Scientist: The target is the immunity protein Imm1 from Thermoactinomycetaceae: MKWELCLERIDYVETLPTWERVYEVIKQMDGKKLTNFSLDPLNGEGASLLCGGGDLIDGERRYKVEYFNEEDGSGYYLINPEEPEDKEYELTIQVSDVQPAKYCVKQEDVIKAFEYFYKTGQRNPELQWEEY

The starting binder is a nanobody: QVQLVESGGGLVQAGGSLRLSCAASGFTLRMAETGWYRQAPGKQRELVAAISKDGDLDYADFVKGRFTISRGNAKNTVYLQMNSLSVEDTAVYYCATTWTYFGGSFTRTYWGQGTQVTVSS

This is the structural model for those sequences.
């Protein structure tokens, strides 16, 4: 799969990133200096995968992940089924905003989602996703 | 890489018409809001016209029915038809597209390089 890696609001774009580069970007997200990135299809066809946040919440970084498929118009959020339905966290994705806790996933799930997507262009079927 | 390329600018006599095109690559325009902006020397960049992903149109007051924005989804291009041009319309015209993610918590705006429109009396 051929990707562009897009970082933050300054429109920084890297063509054909390695997986190791994407992994390091995930590790750098802190809800402050780096609050979002995406993998977008280089040819403009297919789905994108976006990650926002990286804020520390109770000692653990939390993220929101969005899959967006232009071709069929579908969109999905990665969910953490262990979180209560009525709990919310504050994440910084360009601006600070309240997010349902079920959309606030842990770093290990971000890595699993992005690695599978990097290889296949698809949502990781071992993870849970909610269509919106 | 997302790119927006404007074309169709040039020199035109007052009262004349021009059609600007904004061709997108690296994404599809139907999923974003796209607008035309202009900047005359010594002035701030200002909105001219915008079209939402749902097709809703927005025009600046100074347009007064002279310009029409439209989108050709099959060609991944947004157009600005400019009629009844006056010297005051002289400016660099920019295309911009705005993407919304995470239910509206995040937006990303991409700008073209601009195309010059010069209206002579």
């Amino acid at each position: 799969m051929k990707w562009e890696l897009c970082l933050e609001r300054i429109d920084y774009v890297e063509t054909l990133p390695t997986w190791e580069r994407v992994y390091e970007v995930i590790k750098q997200m802190d809800g402050k200096k780096l609050t979002n990135f995406s993998l977008d299809p280089l040819n403009g066809e297919g789905a994108s995968l976006l990650c926002g946040g990286g804020d520390l919440i109770d000692g653990e970084r939390r993220y929101k992940v969005e899959y967006f498929n232009e071709e069929d118009g579908s969109g999905y959020y990665l969910i953490n089924p262990e979180e209560p339905e009525d709990k919310e966290y504050e994440l910084t994705i360009q601006v600070s905003d309240v997010q349902p806790a079920k959309y606030c996933v842990k770093q290990e799930d971000v890595i699993k989602a992005f690695e599978y997507f990097y290889k296949t262009g698809q949502r990781n079927p071992e993870l849970q996703w909610e269509e919106y | 890489q997302v790119q927006l390329v404007e074309s169709g600018g040039g020199l035109v006599q007052a009262g004349g018409s021009l059609r600007l095109s904004c061709a997108a690559s690296g994404f599809t325009l139907r999923m974003a809001e796209t607008g035309w902006y202009r900047q005359a020397p010594g002035k701030q960049r200002e909105l001219v016209a915008a079209i939402s992903k749902d097709g809703d149109l927005d025009y600046a007051d100074f347009v007064k029915g002279r310009f029409t924005i439209s989108r050709g989804n099959a060609k991944n291009t947004v157009y600005l038809q400019m009629n009844s041009l006056s010297v005051e319309d002289t400016a660099v015209y920019y295309c911009a597209t705005t993407w919304t993610y995470f239910g509206g918590s995040f937006t990303r705006t991409y700008w073209g390089q601009g195309t010059q429109v010069t209206v002579s009396s």

Numbering runs sequentially along each chain, not by an antibody scheme. Where do the two meet?

Colleague: The binder's CDR3 lies against target strands and their adjoining loops. There the target offers hydrophobic residues such as Leu50, Phe68 and Ile93, along with acidic ones including Asp40, Glu66, Glu70, Glu71 and Asp72. All structures and effects of changes are computed predictions, not measurements. Each variant is made from and compared with the template, the best design so far.

Scientist: Binder Phe102 contacts the target's Leu50, Cys51, Gly52, Lys64, Val65, Glu66 and Ile93, and its backbone hydrogen-bonds to Glu66. What does Phe102 to Glu do?

Colleague: It is predicted to be strongly deleterious. No reliable pose emerges, but a carboxylate probably suits neither the hydrophobic pocket nor the nearby target Glu66.

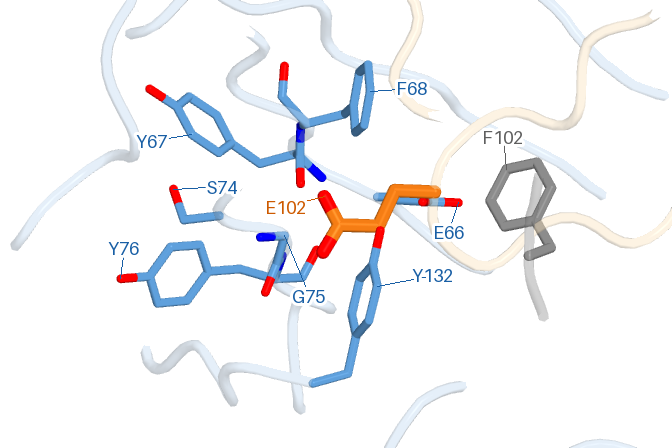
Phe102 to Glu is overlaid on the template's pose, with the old side chain gray, the new one orange and target residues, including Glu66 and Phe68, blue. Throughout, dashed lines are the polar contacts of just the one model drawn; only those that persist from model to model count as bonds in the text.

Scientist: And Phe102 to Ile, which keeps a hydrophobic group in that pocket?

Colleague: A much weaker binder is expected, with its placement uncertain. The shorter, branched side chain may not fill the space as a flat ring does.

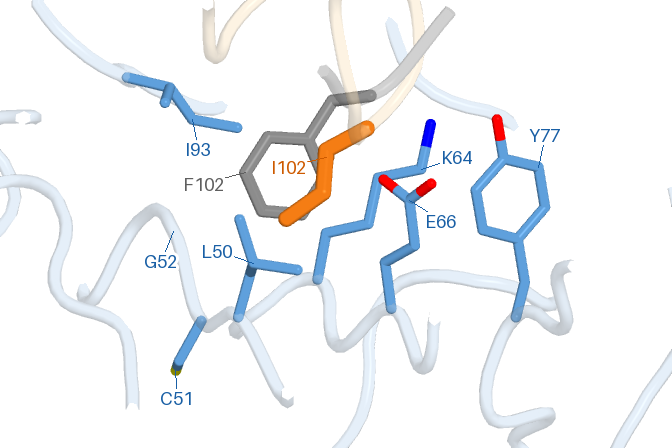
Phe102 to Ile is shown with target residues including Leu50, Glu66 and Ile93.

Scientist: What about Phe102 to Trp, an aromatic for the same pocket?

Colleague: This too is predicted to be strongly deleterious, and the binding geometry is unresolved. The double ring may be too bulky.

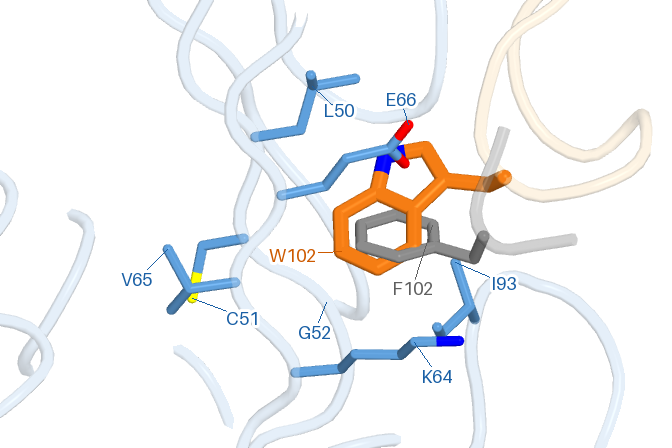
Phe102 to Trp appears among target residues including Leu50, Gly52 and Val65.

Scientist: In the binder's CDR1, Arg30 has no consistent contact with the target. How does Arg30 to Asp fare?

Colleague: The variant is expected to bind more weakly and has no dependable pose. Direct contacts do not explain this, though reversing the charge may be unfavorable near an acidic surface.

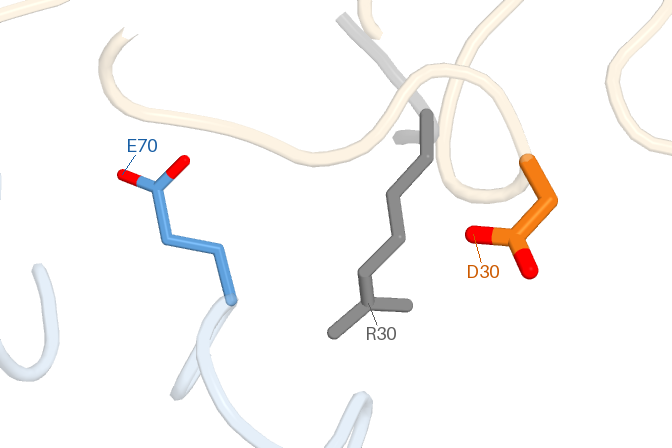
Arg30 to Asp is shown with target Glu70.

Scientist: Binder Thr107 hydrogen-bonds to target Gln94 through both backbone and side chain. What happens with Thr107 to Tyr?

Colleague: The change is predicted to be deleterious. Its contacts are uncertain, but tyrosine's hydroxyl probably sits too far out to replace threonine's.

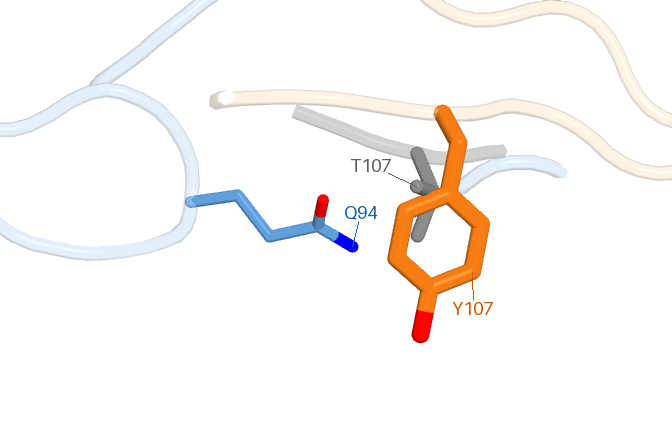
Thr107 to Tyr is shown beside target Gln94.

Scientist: And Thr107 to Asn, offering target Gln94 a compact polar partner?

Colleague: Again a weaker binder is expected, without a settled pose. Since both replacements fall short, threonine's branched shape may matter as well as its polarity.

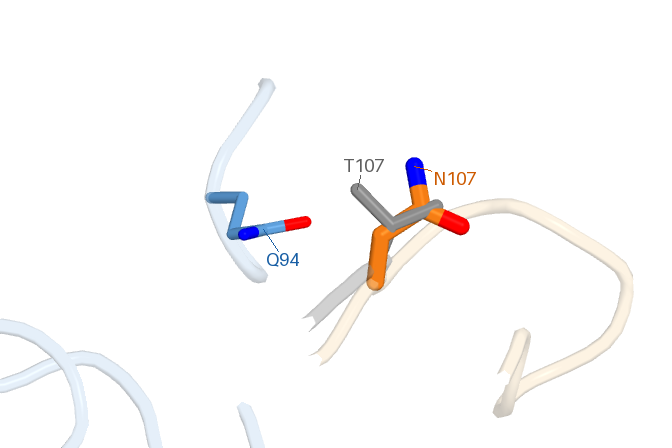
Thr107 to Asn is shown beside target Gln94.

Scientist: Binder Tyr101 rests against target Leu50. What does Tyr101 to Gln do?

Colleague: Predicted binding is much weaker, and the complex cannot be modelled with confidence. A flexible amide is probably a poor substitute for a ring against leucine.

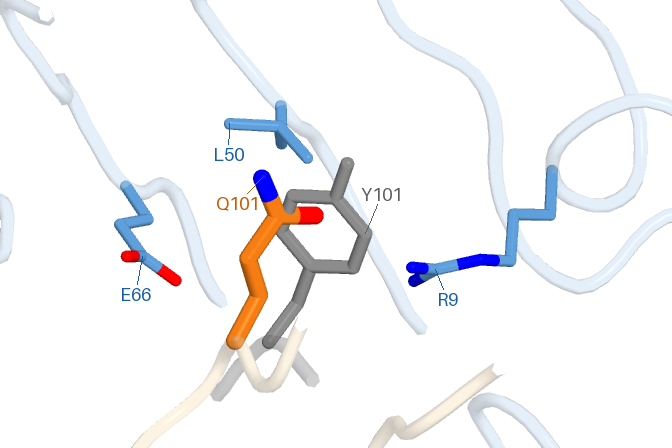
Tyr101 to Gln appears with target Arg9, Leu50 and Glu66.

Scientist: Back in the pocket by target Leu50 and Ile93, what about Phe102 to Tyr?

Colleague: Adding just that hydroxyl is predicted to be strongly deleterious. With no trustworthy pose, one can only infer that the pocket lacks room or a hydrogen-bond partner for it.

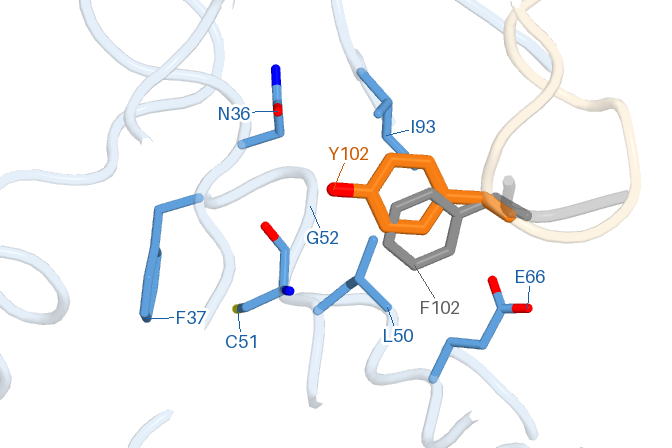
Phe102 to Tyr is shown with target residues including Asn36, Leu50 and Gly52.

Scientist: Binder Phe106 lies against target Asn36, Ile93 and Gln94. How does Phe106 to Pro compare?

Colleague: It is expected to be a far weaker binder, with no clear placement. Proline removes the aromatic ring and restricts the backbone, which may distort CDR3.

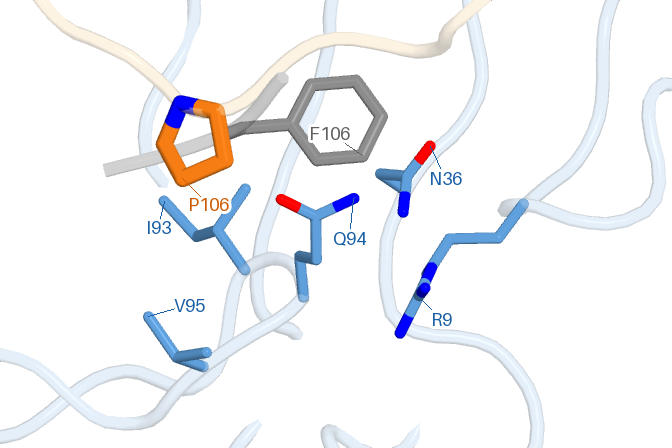
Phe106 to Pro is overlaid on the template's pose, near target residues including Asn36, Ile93 and Gln94.

Scientist: Met31 in the binder's CDR1 only grazes target Phe68 and Glu70. What does Met31 to Phe do?

Colleague: It is predicted to be beneficial, and this variant becomes the template. Phe31 lies against target Asp72 and Gly73, while binder Thr28 gains a backbone hydrogen bond with target Glu70 and contact with Glu71. Two hydrogen bonds disappear, from binder Ser105 to target Asp97 and from the binder's Thr107 backbone to target Gln94. The rigid ring may seat CDR1 well enough to outweigh those losses.

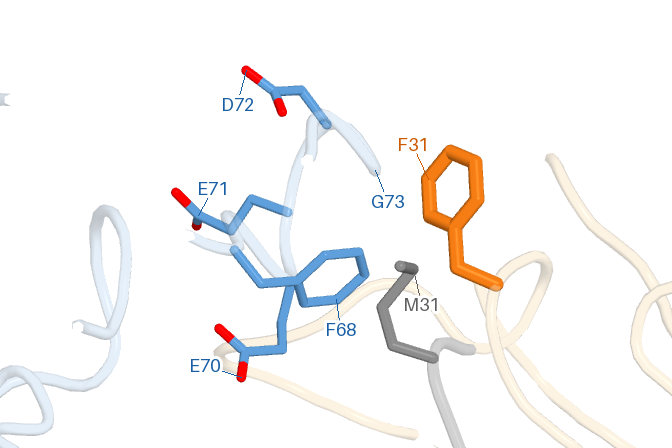
Met31 to Phe is shown with target Phe68 and Glu70 through Gly73.

Scientist: In this template, binder Phe106 touches target Asn36, Leu50, Ile93 and Gln94. What about Phe106 to Leu?

Colleague: A stronger binder is expected, so Leu106 is carried forward with Phe31. It contacts target Arg9, Asn36 and Gln94. The binder's Thr107 backbone regains its bond to Gln94, and binder Arg108 also meets Arg9. A smaller hydrophobic residue may let the loop settle without the constraint that proline imposes.

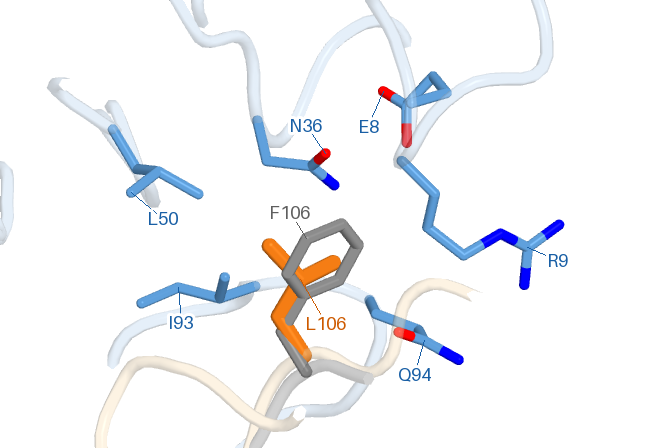
Phe106 to Leu appears with target residues including Arg9, Asn36 and Gln94.

Scientist: Binder Phe31 now sits against target Glu71, Asp72 and Gly73. What follows from Phe31 to Tyr?

Colleague: The change is predicted to be neutral, and the template keeps Phe31. Tyrosine retains those contacts and adds a hydrogen bond to the backbone of target Asp72, which may merely repay the cost of displacing water.

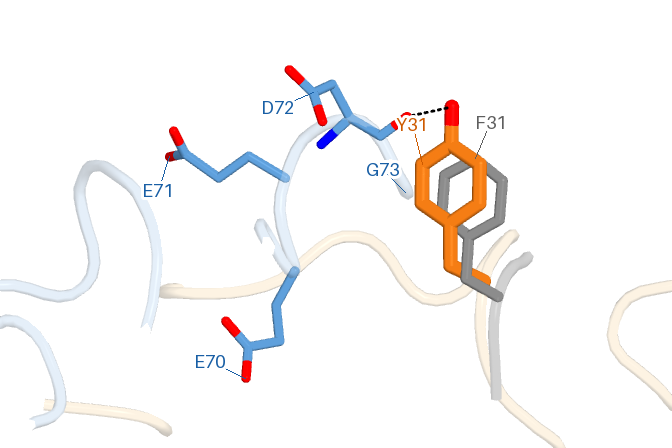
Phe31 to Tyr is shown with target Glu70 through Gly73.

Scientist: Trp99 in the binder's CDR3 contacts target Phe68 and Glu70. How does Trp99 to Arg fare?

Colleague: It is predicted to be strongly beneficial and joins the template. Arg99 keeps contact with target Phe68 and forms a salt bridge with Glu70, while the hydrogen bonds of binder Gln1 and Thr28 rearrange. Arginine probably suits this spot because its long chain can lie against the ring while its charged tip pairs with the acid.

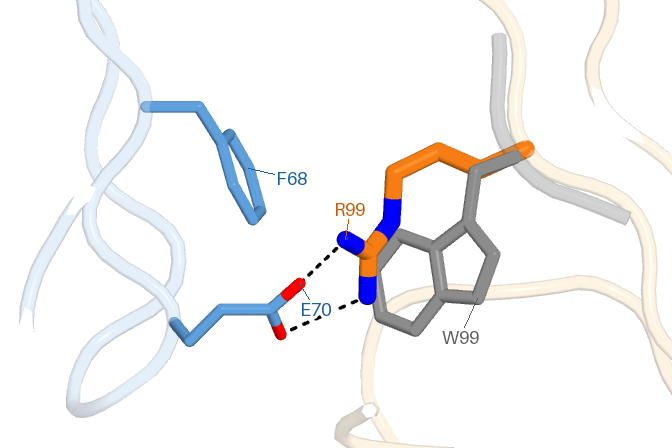
Trp99 to Arg is shown with target Phe68 and Glu70.

Scientist: The backbone of binder Gly103 hydrogen-bonds to target Tyr77. What does Gly103 to Leu do?

Colleague: The variant is expected to be a weaker binder. Leucine keeps the bond and adds contact with Tyr77 and the target's own Tyr103, so the contacts do not explain the result. The loop may need glycine's backbone freedom.

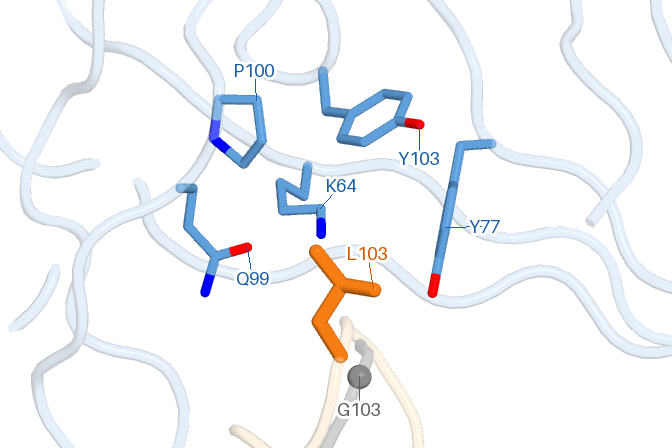
Gly103 to Leu appears with target residues including Tyr77 and Tyr103.

Scientist: Binder Ser105 hydrogen-bonds to target Gln99. What about Ser105 to Val?

Colleague: That is predicted to be deleterious. Valine touches target Ile93 and Asp97, but this packing apparently does not make up for the lost hydrogen bond.

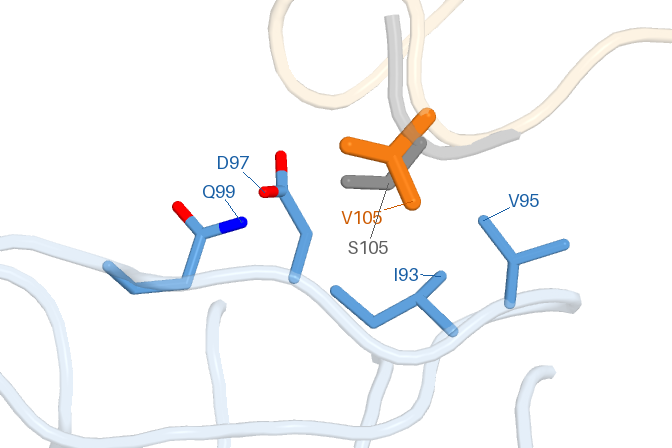
Ser105 to Val is shown with target Ile93, Val95, Asp97 and Gln99.

Scientist: And Ser105 to Gly, at the same spot by target Gln99?

Colleague: Weaker binding is expected here too. Glycine only brushes target Ile93 and Gln94. Both replacements lack the hydroxyl, which suggests that serine's hydrogen bond is useful.

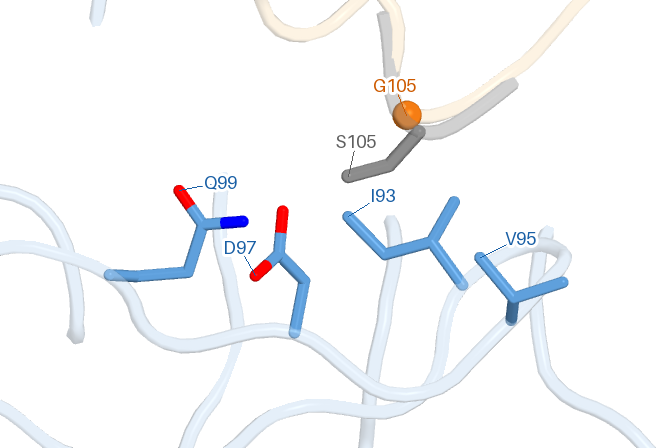
Ser105 to Gly is shown with target Ile93, Val95, Asp97 and Gln99.

Scientist: Binder Phe102 still has its original contacts, including target Leu50, Val65 and Ile93. What does Phe102 to Ser do in this template?

Colleague: It is predicted to be strongly deleterious, leaving the pose in doubt. Serine would probably leave the pocket largely empty. Together with the other replacements here, this points to a close fit for phenylalanine.

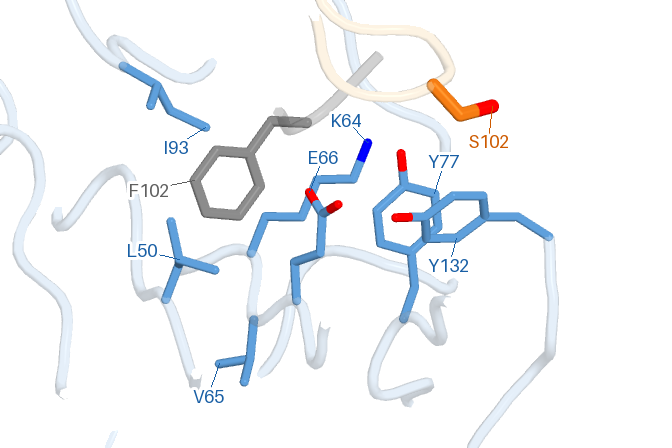
Phe102 to Ser is overlaid on the template's pose, with target residues including Leu50, Val65 and Ile93.

Scientist: Binder Phe31 currently contacts target Phe68, Asp72 and Gly73. How about Phe31 to Lys?

Colleague: A weaker binder is expected. Lysine touches target Phe68 and Gly73 but makes no salt bridge with the nearby acids. Binder Gln1 loses its backbone bond to target Glu4 and binder Tyr101 its contact with Phe68, although binder Ser105 gains contact with target Ile93. A ring seems more useful here than a flexible chain, whether lysine's or methionine's.

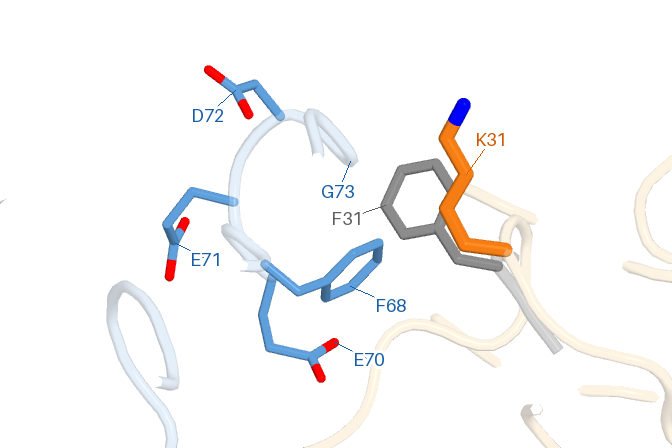
Phe31 to Lys appears with target Phe68 and Glu70 through Gly73.

Scientist: Which design ranks highest overall?

Colleague: The one combining Met31 to Phe, Phe106 to Leu and Trp99 to Arg. Its interface is modelled with confidence, and it is expected to be a much stronger binder than the start: QVQLVESGGGLVQAGGSLRLSCAASGFTLRFAETGWYRQAPGKQRELVAAISKDGDLDYADFVKGRFTISRGNAKNTVYLQMNSLSVEDTAVYYCATTRTYFGGSLTRTYWGQGTQVTVSS

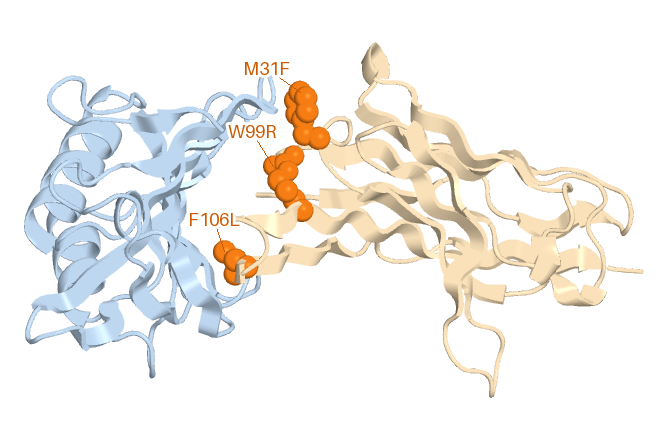
The whole final complex is shown with the target pale blue, the binder pale orange and the side chains that differ from the start as orange spheres.

Scientist: So what does this target want from a binder?

Colleague: The predictions favor a CDR3 anchored by Phe102 in the pocket around target Leu50 and Ile93, with binder Tyr101 against target Leu50, Glu66 and Phe68. They favor arginine at binder position 99 to pair with target Glu70, an aromatic ring at binder position 31 against target Asp72 and Gly73, and leucine at binder position 106 by target Asn36 and Gln94.

They also favor keeping the binder's small residues Gly103, Ser105 and Thr107, which hydrogen-bond to target Tyr77, Gln99 and Gln94, respectively. Binder Arg108 pairs with target Asp40 and binder Thr28 bonds to target Glu70, though no variant tests either.

On the binder, the predictions argue most strongly against replacing Phe102, even with another aromatic, and against glutamine at 101 or proline at 106. They also disfavor aspartate at 30 and lysine at 31, so adding positive charge appears to help where it finds a specific acidic partner.